# A nanobody against a Zixibacteria sorting-domain protein

The target comes from a secretion system C-terminal sorting domain-containing protein of candidate division Zixibacteria bacterium CG_4_9_14_3_um_filter_46_8.

Target sequence: MKVANTSRPATEVIAERNGIIPSQFGLADAHPNPFNAQTNITFGMPTAGNVNLDIFNLMGQKVATLVNGNMEAGQHTVTWDAANFSSGIYFYKLTAGENTVTKRMALLK

Starting nanobody (VHH): QVQLVESGGGLVQAGGSLRLSCAASGRTFSIVAMGWFRQAPGKEREFVAAIEWFDGSTYYADSVKGRFTISRDNAKNTVYLQMNSLKPEDTAVYYCAASRTIIDPRDESEYNYWGQGTQVTVSS

Backbone model:
């Protein structure tokens, strides 16, 4: 298994890949949600390609990048450690080629 | 590059049921969501239901919650709308739609591909 080359934000991303290859590109609801410190975000890559997974606050400001780079086909799970972020609503946005999926999650400390 | 074909419309008495189908063909791997919209005579087109392809998350208009169920068959690239407990106010042309993006699956402006529509008429 090859680790994809990703851009690193100030908070290091821990990415987990499993062997399930989804038929469609997609982004699952974060679990837990709401969350108090950490949450897991799972996305599907039907084929290998360049992908971004970014976190935004309610102001539309990017506050973290969890994935930026080429990812193998498969289902991937990353953890966002939000211990140093304020309680509130955050958006996570997955972008790959022409596809974009945005979802929201709630940090309740 | 995606073609959508609806079927299953028709005339039904109030309280009855219909199942709509929408088959997608072409570059279907790029679709991330599919949904149903409807337009009654003299009214604006309105959201009915949507489903996300990856995890099957569903969304419904308040007016159809509990009566309509959206589902999918990924192997056939097809979505279904099971419509139960139909009312005369459900009479409309029903359109299937598909999107490469999701920000708000209720927003028709996010949908890239549209079918030609199928008529549903509910008589009292």
């Amino acid at each position: 298994m090859k680790v994809a080359n990703t851009s690193r934000p100030a908070t290091e991303v821990i990415a987990e890949r499993n062997g399930i290859i989804p038929s469609q590109f997609g982004l699952a609801d974060a679990h837990p949600n709401p969350f108090n410190a950490q949450t897991n975000i799972t996305f599907g890559m039907p084929t290998a390609g360049n992908v971004n997974l970014d976190i935004f606050n309610l102001m539309g400001q990017k506050v973290a990048t969890l994935v930026n780079g080429n990812m193998e086909a498969g289902q991937h799970t990353v953890t966002w450690d939000a211990a140093n972020f304020s309680s509130g609503i955050y958006f996570y946005k997955l972008t790959a080629g022409e596809n974009t999926v945005t979802k929201r999650m709630a940090l309740l400390k | 590059q995606v073609q959508l074909v609806e079927s299953g419309g028709g005339l039904v008495q109030a309280g009855g049921s219909l199942r709509l189908s929408c088959a997608a063909s072409g570059r279907t791997f790029s679709i991330v969501a599919m949904g149903w919209f409807r337009q009654a005579p003299g009214k604006e087109r309105e959201f009915v239901a949507a489903i996300e392809w990856f995890d099957g998350s569903t969304y419904y208009a308040d007016s159809v919650k509990g009566r309509f169920t959206i589902s999918r068959d990924n192997a056939k690239n097809t979505v279904y709308l099971q419509m139960n407990s139909l009312k005369p106010e459900d009479t409309a042309v029903y359109y299937c739609a598909a999107s490469r993006t999701i920000i708000d699956p209720r927003d028709e402006s996010e949908y890239n591909y549209w079918g030609q529509g199928t008529q549903v008429t509910v008589s009292s």

The site comprises target loop residues P22 to D29, neighbouring strands, and the stretch from E98 to K103. All three of the nanobody's binding loops, CDR1 to CDR3, reach it. Numbering runs sequentially along each chain, not by an antibody scheme, and residues belong to the binder unless marked as the target's.

Every structure and outcome here comes from a prediction model, and none from an experiment. Each step mutates the template, the best design so far, and is judged against it.

## CDR1, CDR2 and the CDR3 strand pairing

Step 1 is V32S+F54Y. V32 rests against target F25 and V101, while F54 nestles among target P22, G26, L27, A28, F43, G44 and Q75. The pair is expected to hurt. The model cannot place the variant reliably. Serine may give up nonpolar contact, or the tyrosine hydroxyl may crowd its neighbours, but the two effects cannot be separated.

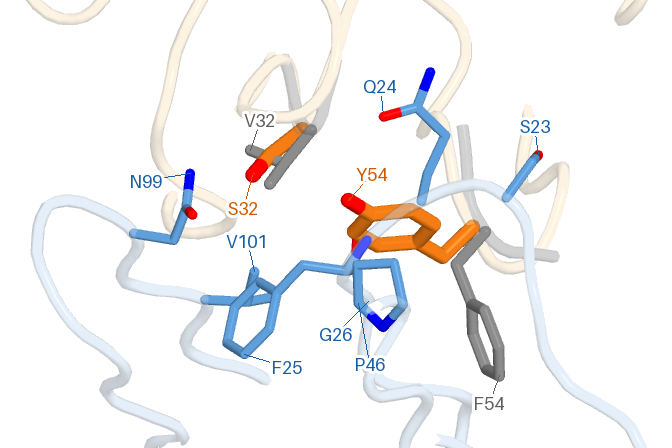
V32S+F54Y laid onto the template's pose, with old side chains gray, new ones orange and target residues, including F25, G26 and V101, blue. Only one of the repeated predictions is pictured each time, with dashes for its possible hydrogen bonds; the text follows the consensus of the predictions, so the two can differ.

Step 2, I102L, alters a CDR3 residue that lies against target V101 and forms main-chain hydrogen bonds with target T100 and T102. The mutation is predicted to be tolerated, without gain, so I102 stays. Leucine makes the same contacts, probably because a similarly sized aliphatic group leaves the strand pairing undisturbed.

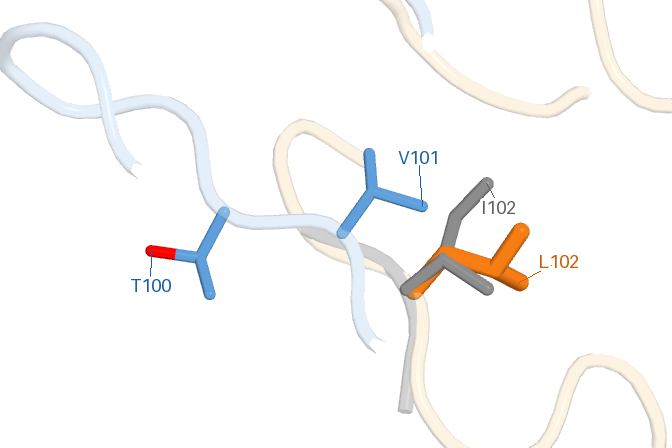
I102L beside target T100 and V101.

In step 3, D55N neutralises a CDR2 residue that forms a salt bridge with target K103 but sits near the like charge of target D29. The model finds binding about as likely, and the template stands. The new pose is uncertain; losing an attraction and a repulsion together may roughly cancel.

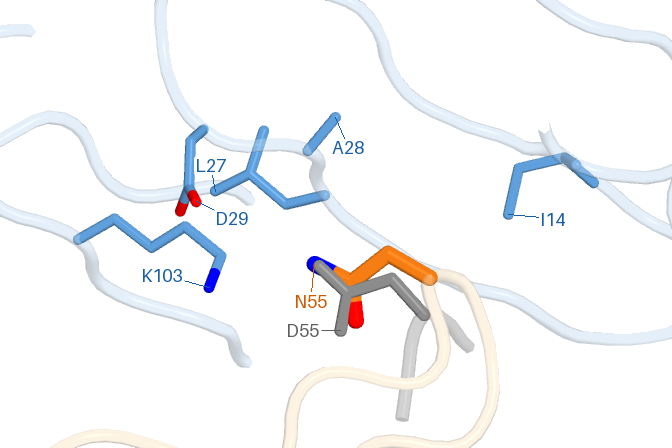
D55N near target A28, D29 and K103.

Step 4, F54D, replaces the ring lying between target loop residues G26 to A28 and target F43 and G44. This is predicted to be damaging. No dependable pose emerges, and a short, charged side chain would plausibly leave this hollow unfilled while being costly to strip of water.

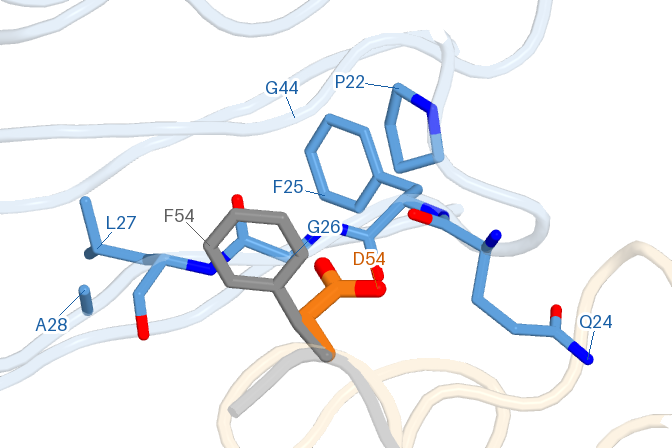
F54D on the template's pose, among target P22, G26, L27, A28 and G44.

Step 5 combines V32I+I103S. V32 contacts target F25 and V101, whereas I103 only grazes target T102. By the model, the variant is less likely to bind. Its placement is unresolved, and either extra bulk at 32 or lost nonpolar surface at 103 could be responsible.

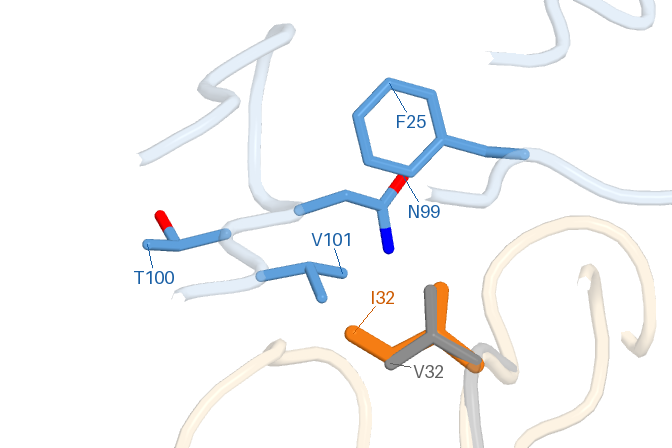
V32I on the template's pose, near target F25, N99 and V101.

Step 6, I102F, puts an aromatic ring where isoleucine meets target V101. The mutation is expected to hurt. The model offers no firm pose, but since leucine is accepted here, the ring may be too large or rigid to fit beside the paired backbones.

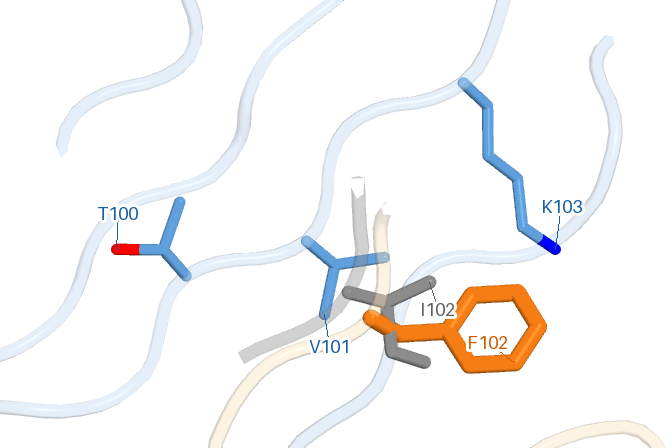
I102F with target T100, V101 and K103.

## CDR2 around target K103 and the G26 loop

Step 7, E52K, reverses the charge of a residue that forms a salt bridge with target K103. Binding becomes less likely, by the model. The new contacts are uncertain, though two facing lysines would presumably turn attraction into repulsion.

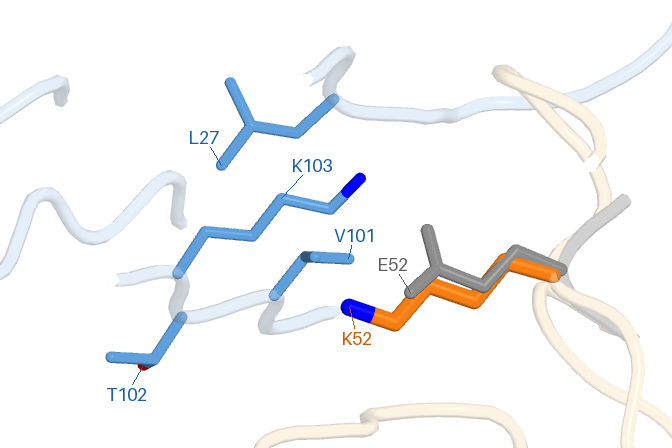
E52K on the template's pose, near target L27 and K103.

Step 8, F54I+D55Y, changes both the ring against target G26 to A28 and the acid beside target D29 and K103. Together they are predicted to be damaging, and the pose is poorly defined. Isoleucine lacks the flat face of phenylalanine, and tyrosine adds bulk next door; either could spoil the fit.

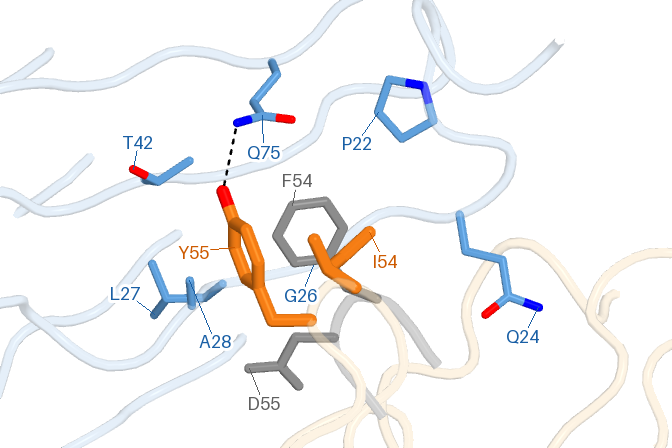
F54I+D55Y with target P22, L27, A28, T42 and Q75.

Step 9, F54T+I102Q, puts polar groups at two nonpolar contacts, one by target L27 and F43, the other on target V101. The combination is expected to hurt, leaving the starting design as the template. The model settles on no arrangement. Weaker hydrophobic packing at either site is a reasonable explanation.

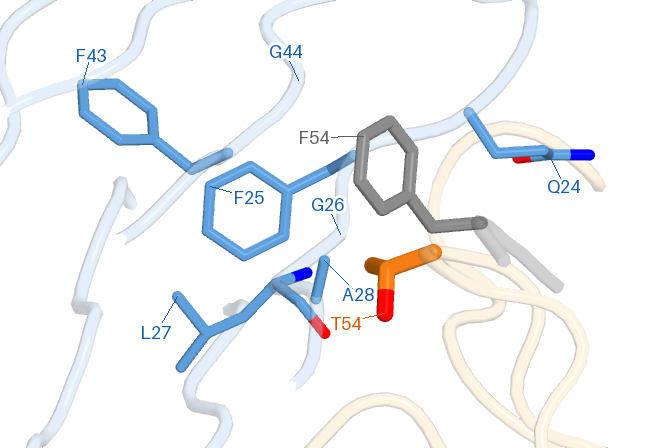
F54T on the template's pose, among target G26, L27, F43 and G44.

## The rim of the site

Step 10 is F29R+I103F. F29 in CDR1 brushes target Q24 and F25, and I103 in CDR3 just reaches target T102. The pair is predicted to be advantageous and enters the template. R29 lightly contacts target Q24, P46 and T47, while F103 lies against target F91 and T102. The added aromatic packing is a plausible cause, but so is putting a polar residue at the edge of the interface, and neither mutation is tested alone.

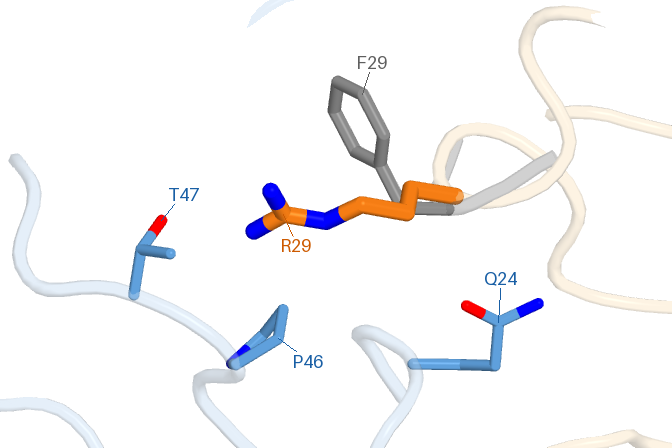
F29R near target Q24, P46 and T47.

Step 11, Y59T, shortens a CDR2 residue in marginal contact with target K103. The predicted effect is neutral, and Y59 is retained. Threonine makes no consistent contact with the target, suggesting that the tyrosine contributes little to the interface.

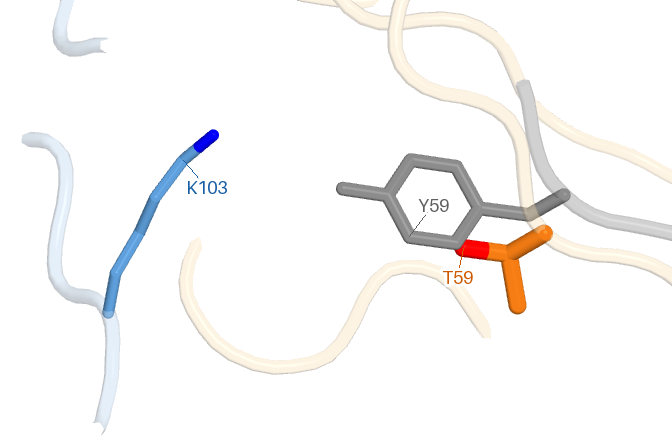
Y59T beside target K103.

## The CDR2 tip at target A28

Step 12, F54V, exchanges the ring between the target's G26 loop and F43 strand for a small branched group. By the model, this variant is far less likely to bind. It has no reliable pose. Valine is nonpolar too, so the hollow seems to need the size and shape of phenylalanine as well as its hydrophobicity.

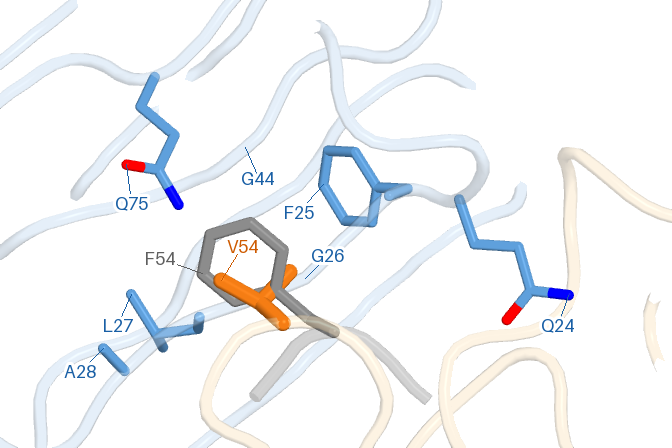
F54V among target G26, L27, A28, G44 and Q75.

Step 13 is D55S. In the current template, D55 only skims target A28, D29 and K103. The mutation is expected to help and is carried forward. S55 sits lightly against target L27, A28 and K103. Removing a negative charge near target D29 may contribute, but asparagine does that without gain on the earlier template, so the small size of serine may matter too.

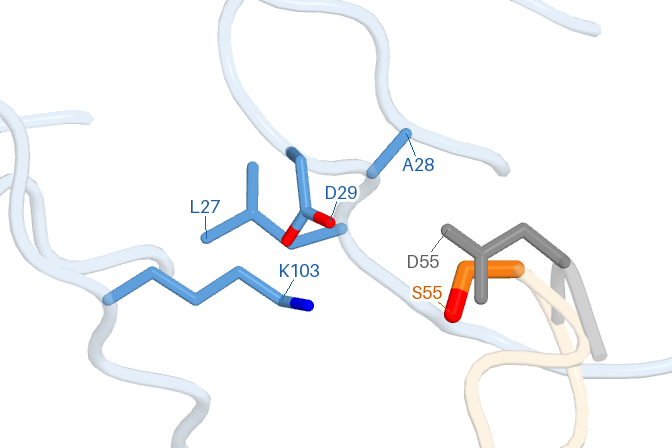
D55S with target L27, A28, D29 and K103.

## CDR3 at target E98

Step 14 is R100N. The arginine lies along target E98 and forms a salt bridge with it, makes a backbone hydrogen bond to target N99, and pairs its main chain with that of target T100. Replacing it is predicted to be damaging. N100 keeps only the bond to target N99, so the cost probably reflects lost charge pairing and a looser backbone fit.

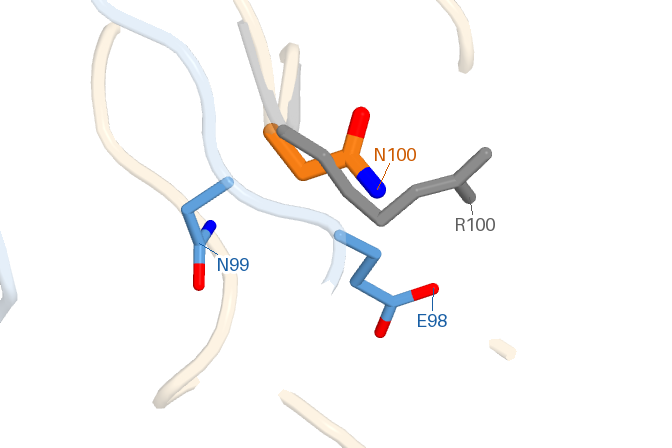
R100N beside target E98 and N99.

Step 15, R100Q, tries a longer amide in place of the same partner of target E98. It is expected to hurt, and R100 remains. Glutamine hydrogen-bonds to target E98 and keeps the bond to target N99, but the salt bridge and the pairing with target T100 are gone. A neutral hydrogen bond apparently cannot replace the reach and charge of arginine.

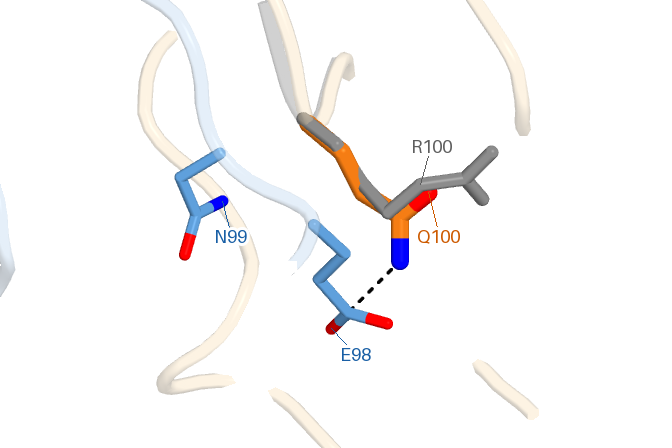
R100Q beside target E98 and N99.

## Around target Q24 and F91

Step 16 is R29E+F103L. R29 loosely contacts target S23, Q24, P46, T47 and N99, and F103 leans on target F91 and T102. The pair is predicted to be severely damaging and is dropped. The model loses any clear pose. Leucine may forfeit aromatic packing, and glutamate may suit a site bearing acidic residues poorly, but their shares are unknown.

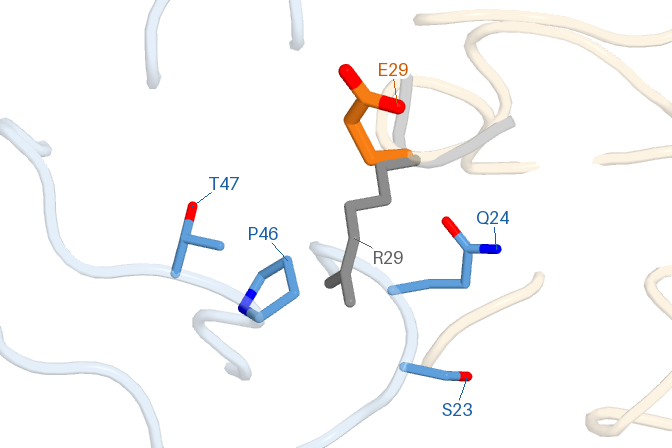
R29E on the template's pose, near target S23, Q24, P46 and T47.

Step 17, W53M, replaces a bulky CDR2 ring that rests on target Q24. The variant is far more likely to bind, by the model, and becomes the template. M53 also rests on target Q24, while T28 loses its backbone hydrogen bond to that residue. These contacts do not explain the gain; perhaps a slimmer, flexible side chain lets the loop settle more easily.

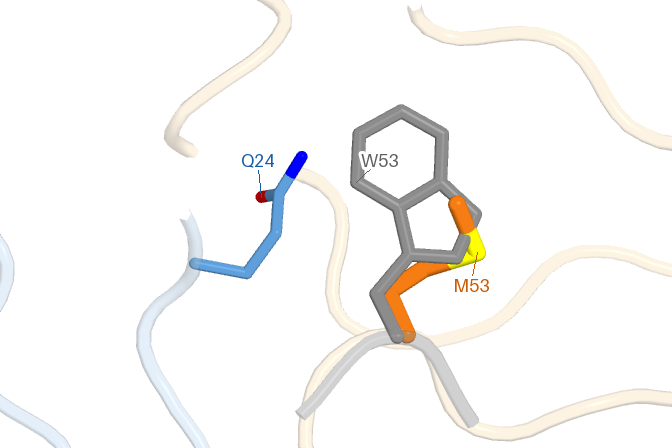
W53M beside target Q24.

## The whole interface

The best design carries F29R+W53M+D55S+I103F. Its interface is modelled with confidence, and it is predicted to be far more likely to bind than the starting nanobody.

Final sequence: QVQLVESGGGLVQAGGSLRLSCAASGRTRSIVAMGWFRQAPGKEREFVAAIEMFSGSTYYADSVKGRFTISRDNAKNTVYLQMNSLKPEDTAVYYCAASRTIFDPRDESEYNYWGQGTQVTVSS

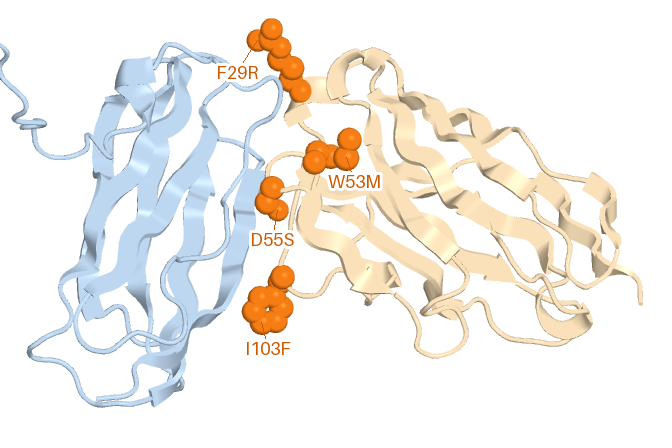
The final complex, with the target pale blue, the binder pale orange and side chains that differ from the start as orange spheres.

The predictions favor a binder that holds two neighbouring surfaces. At the hollow between the target's G26 loop and F43 strand, they favor phenylalanine at 54, flanked by methionine at 53 on target Q24 and a small, neutral serine at 55 on target A28. Along target E98 to K103, they favor CDR3 backbone pairing, isoleucine or leucine at 102, and a complementary charge at each end: R100 for target E98 and E52 for target K103.

V32 spans the two surfaces, F103 reaches target F91, and R29 lies at the rim, although support for these three comes only from paired mutations. Position 59 appears to matter little. The model argues against small or charged residues at 54, a phenyl ring at 102, a positive charge at 52 and neutral amides at 100.